The surface this binder covers, on an SRPBCC domain-containing protein from Ideonella alba, consists of a helical stretch together with neighboring strands and loops. The binder is a 91-residue minibinder.

Target sequence: MLQDRTLSTSRTLPHSPAAVYNAFASASVLAAWWGPAGFSNTFEIFEFRPGGQWKFVMHSADGKDYANESVFAALEPAAKVVIEHVAHPHYTLTVTLKPAEQGTHLTWEQTFKDSKTAQGLRPIVEPANEQNLDRLAQALAKNEGAV

Starting binder sequence: GLSPAERRRQILRILEDLDVGFHATDDYLDSDIEITPKLLAFMHIQLKNLYEYLSAVLAEVRAAGDKKLAKMAKKAMKMTKKLIKKVKAKM

The two are predicted to dock like this:
Amino acid sequence: MLQDRTLSTSRTLPHSPAAVYNAFASASVLAAWWGPAGFSNTFEIFEFRPGGQWKFVMHSADGKDYANESVFAALEPAAKVVIEHVAHPHYTLTVTLKPAEQGTHLTWEQTFKDSKTAQGLRPIVEPANEQNLDRLAQALAKNEGAV
Amino acid sequence: GLSPAERRRQILRILEDLDVGFHATDDYLDSDIEITPKLLAFMHIQLKNLYEYLSAVLAEVRAAGDKKLAKMAKKAMKMTKKLIKKVKAKM
Repeated sequence: MLQDRTLSTSRTLPHSPAAVYNAFASASVLAAWWGPAGFSNTFEIFEFRPGGQWKFVMHSADGKDYANESVFAALEPAAKVVIEHVAHPHYTLTVTLKPAEQGTHLTWEQTFKDSKTAQGLRPIVEPANEQNLDRLAQALAKNEGAV
Repeated sequence: GLSPAERRRQILRILEDLDVGFHATDDYLDSDIEITPKLLAFMHIQLKNLYEYLSAVLAEVRAAGDKKLAKMAKKAMKMTKKLIKKVKAKM
């Protein structure tokens, strides 16, 4: 079922839901934090609107490049970002932002086409998602200090 | 930033999940599900990145004197290396 195909994690971030959402909405901010540790990004197309195209190249620390094609399948300001990764492997990432006493409770749910793929990639993808959320937290802290 | 206790819990969660999940990766690679050349390349690079990440984790937990997490990190690195070889053999 859906749970078998979904890899999920969560964080409480000490920033408002609008601030967290804006870290996705800004091309320069998103490019700085997207991906696991050691990756950087060059955006080719960034249409941050429902159905908009997101096409970019991820650069690994060892100098290799990986094309990524995604669609912003749904956007709800300060509340939800849904990204459909259309390259291999196909997945839908659903990010949900809910107000919390200390900022935002972020849920990160990555759903694959089938359970064997999700479970087979889990040891690779789960640590990468934690690294990615560490980078989000760092980007949010940096942007609050940059006045 | 994470407190030292929060960081330790984060590392423990990651290593526990890897200990459970490496068999699923091995089974996936041995399955009759078609794994395209692009997906194999993705897996290869992500496993190499995981190995480098785990090497950094091992250094961190050794500096903290955490023998349990160090043993878990070493086990995870051995399994990651085995999977890298397996993916490379399919490429």

All structures here are modeled, so every effect on binding is a prediction and not a measurement.

At the start, the binder's first helix lies along target residues K116 to P123. Its second helix crosses target L121, I124 and P127 and reaches F39, Y66 and the loop bearing H88 and P89. Changes always refer to the binder, and each variant is compared with the baseline, the best design up to that point.

Variant F22H is predicted to lower affinity. In the first helix, binder F22 rests against target P123, whereas histidine only grazes it. Proline offers a nonpolar ring, which probably suits phenylalanine better than the smaller, more polar imidazole.

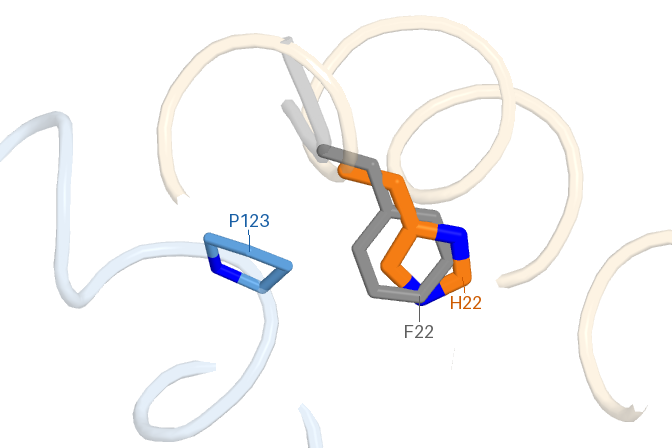
F22H near target P123, with the old side chain in gray, the new one in orange and target residues in blue. The close-ups each come from a single predicted structure, whose polar contacts are dashed; the text goes by what most predictions agree on, which may be fewer bonds.

D17T is predicted to be neutral for binding. Binder D17, also in the first helix, sits near the like charge of target E126. Threonine removes that charge and just brushes target R122 and E126, so the repulsion apparently costs little.

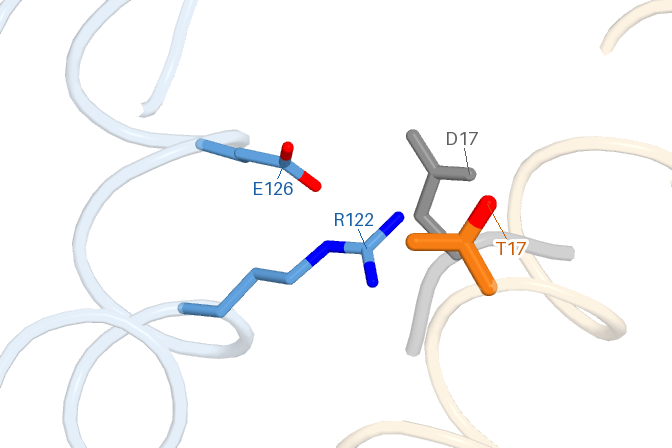
D17T beside target R122 and E126.

In a word, the prediction for D17Y+S31G+I33W is worse, and by a wide margin. The new tyrosine leans on target R122. In the loop between the helices, glycine gives up a faint contact with target K116, while tryptophan keeps the one isoleucine made. Binder F22 and A24 lose target P123 and Q119, and gains along the second helix seem not to compensate. No single change can be blamed.

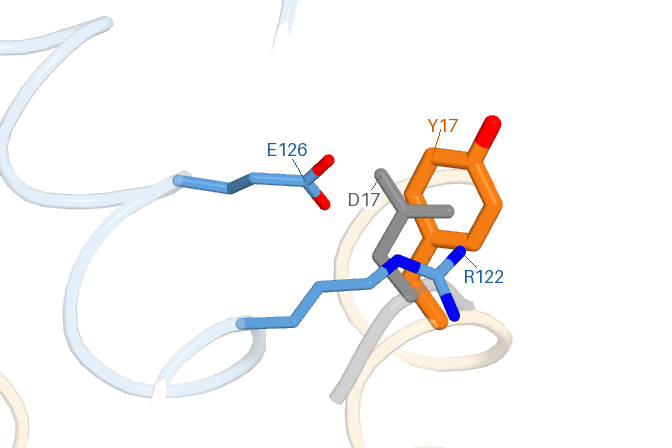
D17Y with target R122 and E126.

Introduced into this binder, M43F is a large predicted setback. Binder M43, in the second helix, lies against target L121 and I124. Phenylalanine keeps both and adds G120, so lost contacts are not the explanation. A flexible methionine may fit against this helix where a rigid ring crowds it.

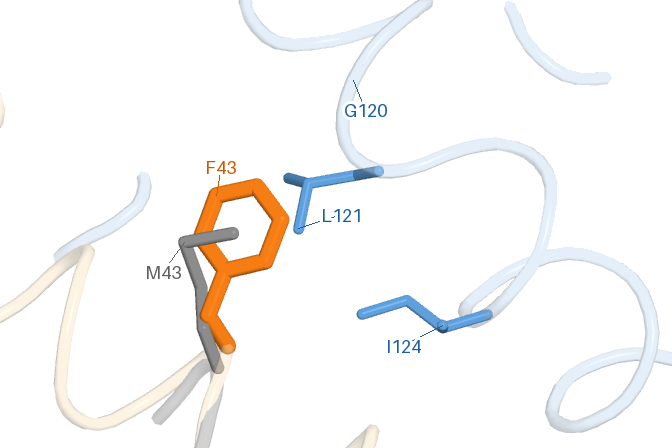
M43F against target G120, L121 and I124.

The model estimates that T25S+Y28S+T36Q greatly diminishes binding. In the baseline, binder T25 hydrogen-bonds to the backbone of target G120, Y28 covers target K116, T117 and G120, and loop residue T36 skims target H88. The variant cannot be placed reliably, so its contacts are unknown. The serines may strip away needed packing, but the changes are not separated.

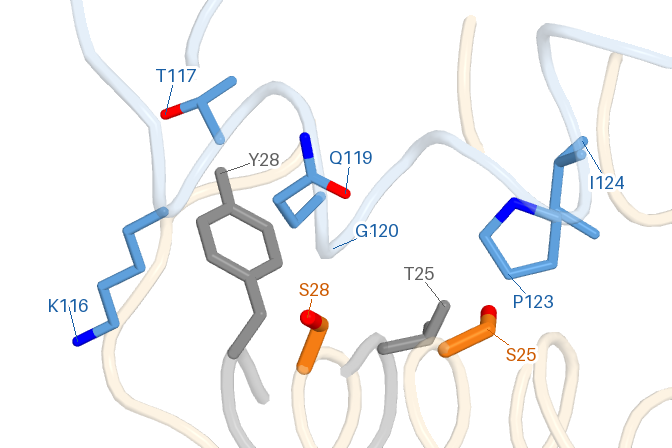
Y28S and T25S with target K116, T117, Q119, G120, P123 and I124.

For Y53F, the computed call is favorable. Removing the hydroxyl from this second-helix residue ends its contact with target Q131. Elsewhere, binder K38 and A41 settle against target Y66, K38 hydrogen-bonds to the backbone of target A67, and binder D17 is no longer close to target E126. The benefit may come indirectly, from how the binder sits. Y53F enters the baseline.

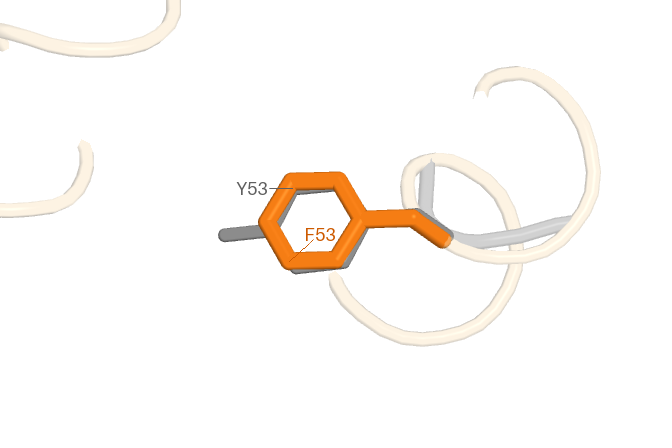
Y53F, with the old binder laid onto the new pose and no target residue near enough to draw.

Variant K38F is predicted to enhance affinity. Near the start of the second helix, phenylalanine gives up lysine's hydrogen bond to target A67 but spreads across target F39, M58 and Y66. Binder F42 also gains target P36. A ring plausibly suits this cluster of aromatic and sulfur-containing side chains, and K38F joins Y53F in the baseline.

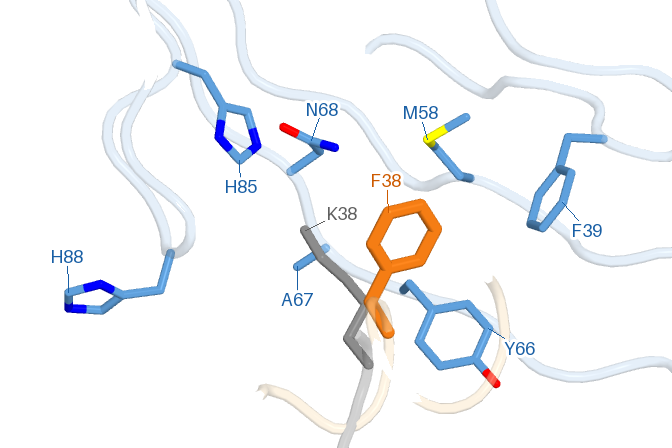
K38F among target F39, M58, Y66 and nearby residues.

L50R is expected to be neutral for binding. In this baseline, binder L50 of the second helix only brushes target P123, and arginine brushes P123 and P127. So marginal a position seems to accept a charge without profiting from it.

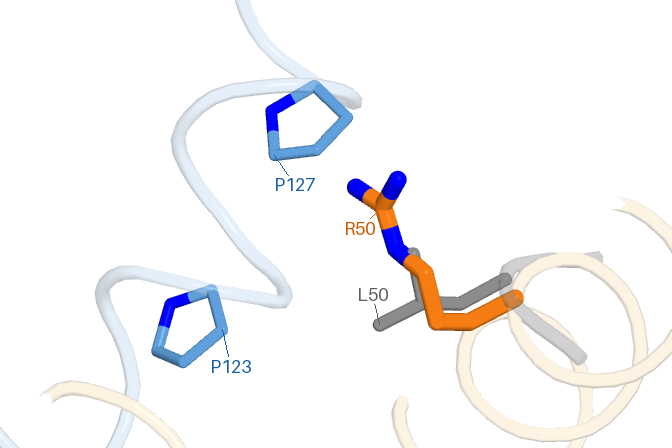
L50R near target P123 and P127.

Summed up in a word, the prediction for P37M is neutral. At the head of the second helix, proline and methionine both make only glancing contact with target Y66. The longer side chain finds no further partner.

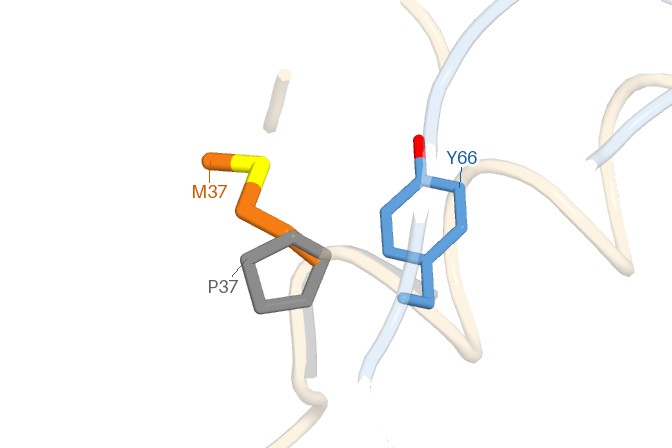
P37M beside target Y66.

Placed in the binder's loop, E34L is a neutral change for predicted binding. Leucine lies against target H88, which glutamate hardly reaches, and binder F42 picks up target F39. Added contact does not guarantee a gain, and the baseline stands.

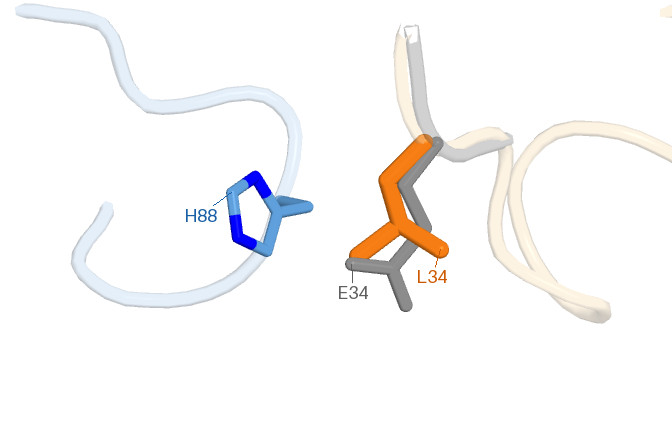
E34L next to target H88.

The model estimates that D17L+L39F+Q46M diminishes binding. Leucine at 17 loses a faint contact with target R122, and phenylalanine at binder position 39 keeps leucine's partners, target P89 and L121. In the second helix, methionine at 46 spans target I124, P127, A128 and Q131 but cannot keep glutamine's hydrogen bond to Q131. That bond may matter, though the other changes confound the reading.

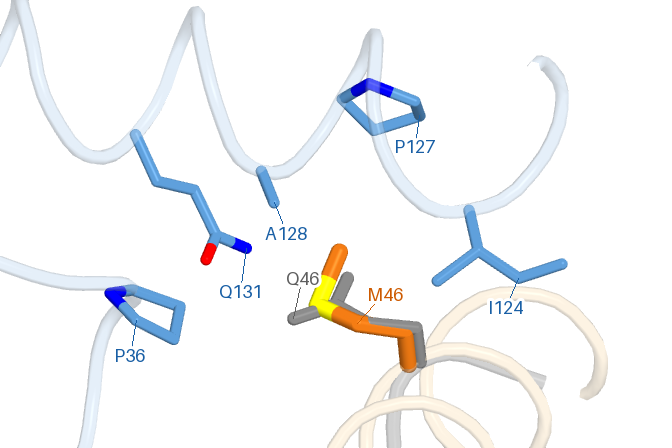
Q46M with target P36, I124, P127, A128 and Q131.

For Y28Q+F38L+M43Y, the computed call is strongly unfavorable. Glutamine only skims the target K116, T117, G120 and L121 surface that tyrosine covers. Leucine keeps target M58 and Y66 but trades F39 for N68, and tyrosine at 43 retains target L121 and I124. Binder F22 and I33 also lose their partners. Thinner packing at 28 and a ring at 43 are both plausible causes.

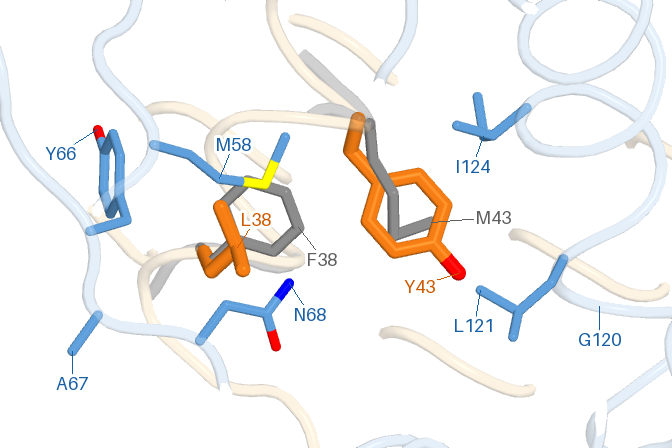
F38L and M43Y with target M58, Y66, A67, N68, G120, L121 and I124.

Variant F38Q is predicted to preserve affinity. Glutamine lets go of target F39 and M58, stays against Y66 and hydrogen-bonds to the backbone of A67. A polar bond can apparently stand in for some nonpolar packing, so a ring is not essential here. Lysine makes the same bond yet fares worse than phenylalanine, perhaps because of its charge. The baseline keeps F38.

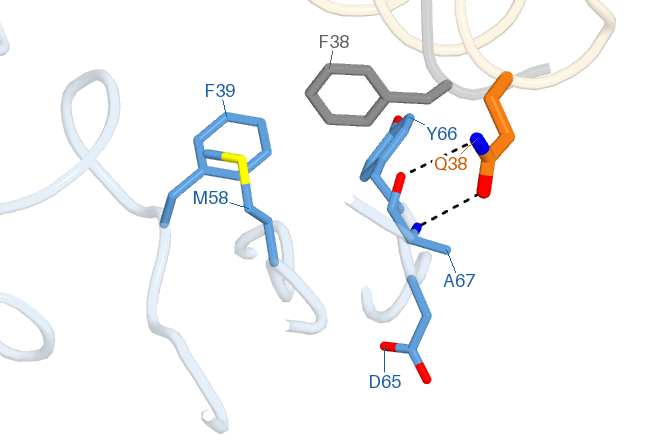
F38Q with target F39, M58, D65, Y66 and A67.

Y28H is predicted to be very unfavorable for binding. Of tyrosine's partners, target K116, T117, G120 and L121, histidine retains only G120. Glycine has no side chain and leaves an open patch on the target helix, which a broad ring probably covers best. This lone change agrees with the poor showing of the variants carrying serine or glutamine here.

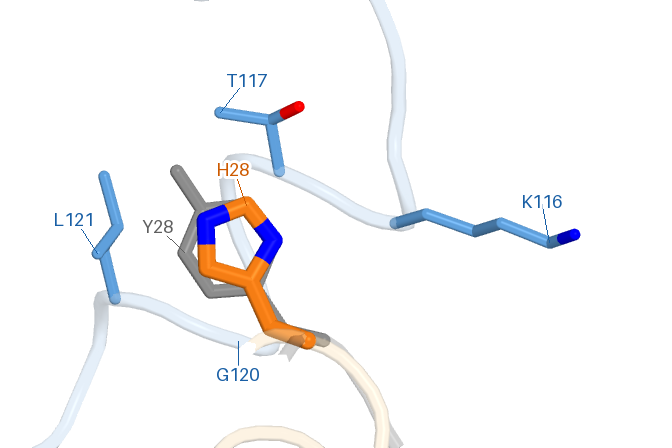
Y28H over target K116, T117, G120 and L121.

The one-word prediction for I33R is neutral. In the binder's loop, isoleucine rests on target K116. Arginine instead forms a salt bridge with target D114 and a hydrogen bond to T117, but brings its positive charge close to K116, which binder Y28 stops contacting. The gains and costs may cancel.

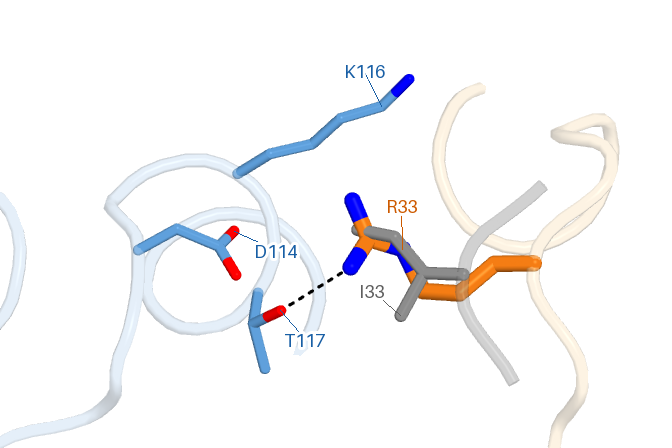
I33R among target D114, K116 and T117.

Introduced together, S31I+F38K+Q46I are a major setback for predicted binding. Isoleucine at 31 has no lasting contact, and lysine leaves the target F39, M58 and Y66 cluster for H88. Isoleucine at 46 meets target I124 and V125 but loses the hydrogen bond to Q131. The binder shifts, and its F22, A24 and I33 detach from the target helix. The damage cannot be assigned to one change.

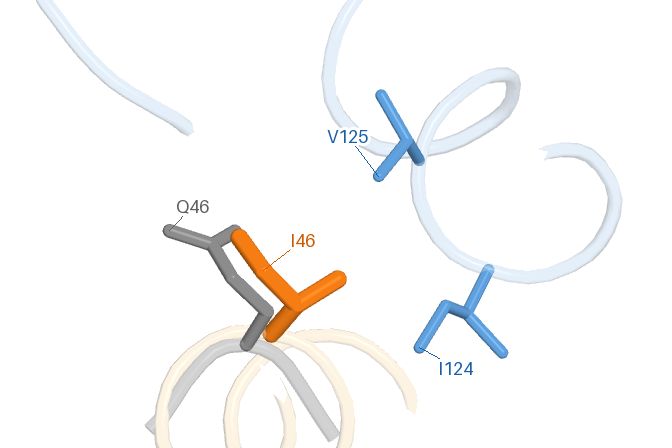
Q46I near target I124 and V125, with the old binder laid onto the new pose.

The model estimates that A24N+N49R+M91R boosts binding. Asparagine keeps alanine's contact with target Q119, and arginine at 49 lightly reaches target A37 and Q131. At the binder's C-terminus, where methionine has no stable partner, arginine forms a salt bridge with target D62. Binder F42 also gains target F39 and V125. The salt bridge is an appealing explanation, but it is not tested alone. All three changes enter the baseline.

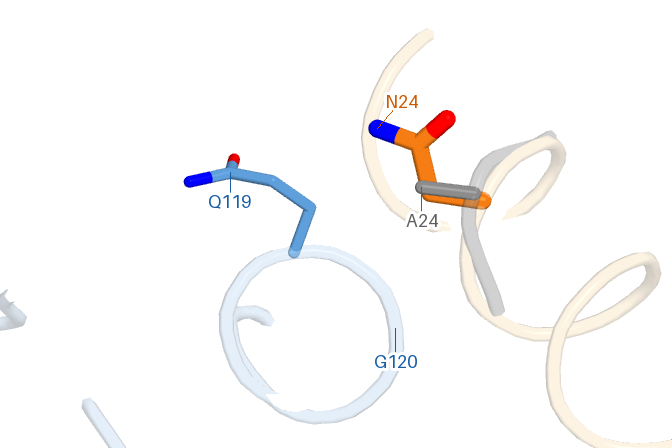
A24N beside target Q119 and G120.

For A41M, the computed call is neutral. In the second helix, methionine extends alanine's contact with target Y66 to F39 and S60, and binder R49 gains hydrogen bonds. However, binder F38 and F42 both lose target F39. The methionine may simply take over surface its neighbors already use, and the baseline keeps alanine.

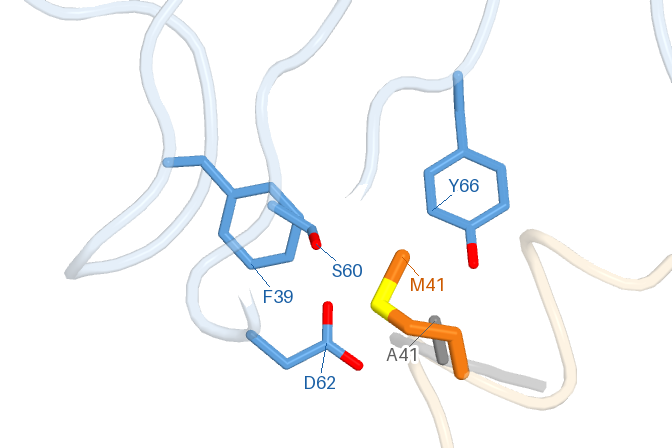
A41M with target F39, S60, D62 and Y66.

Variant E34H+M43W+R49W is predicted to lower affinity sharply. Histidine loses a faint contact with target H88, and tryptophan at 49 lies on target P127. Tryptophan at 43 meets target G120, L121 and I124, while binder Y28 loses L121. The changes are not separated, but every variant with a ring at 43 fares badly, which is consistent with crowding.

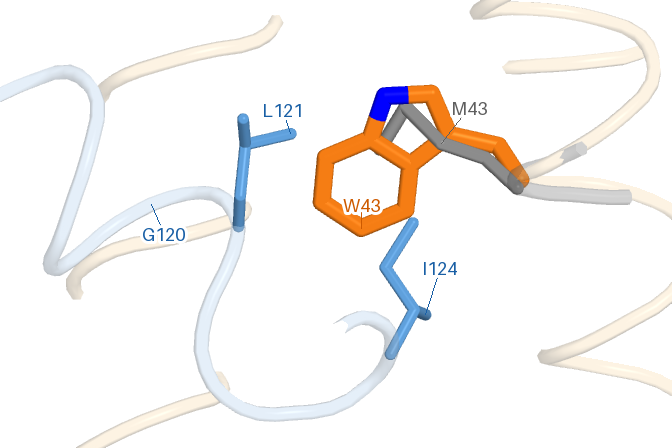
M43W against target G120, L121 and I124.

The best design overall carries A24N+K38F+N49R+Y53F+M91R. It is predicted to bind far better than the starting binder, and its interface is modeled with confidence.

Final binder sequence: GLSPAERRRQILRILEDLDVGFHNTDDYLDSDIEITPFLLAFMHIQLKRLYEFLSAVLAEVRAAGDKKLAKMAKKAMKMTKKLIKKVKAKR

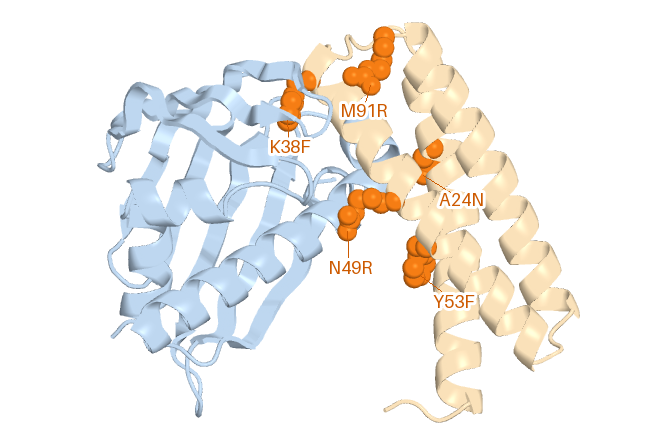
The final complex, with the target in pale blue, the binder in pale orange and side chains that differ from the start as orange spheres.

For this target, the predictions favor close, mostly nonpolar packing along the helix from T117 to A128. On the binder, that means phenylalanine at 22 against target P123, tyrosine at 28 over target G120, and flexible methionine at 43 against target L121 and I124. Binder L39, F42 and L47 complete this face, and T25 hydrogen-bonds to the target backbone. Binder position 38 does well with phenylalanine on target F39, M58 and Y66, or with glutamine bonding to the nearby backbone. Position 53 prefers phenylalanine to tyrosine, apparently indirectly.

With less certainty, the predictions favor binder Q46 bonding to target Q131 and binder R91 pairing with target D62. The single changes tried at binder positions 17, 33, 34, 37, 41 and 50 make little difference. What the predictions discourage is histidine at 22, a smaller side chain at 28 and an aromatic ring at 43, even when that ring touches more of the target.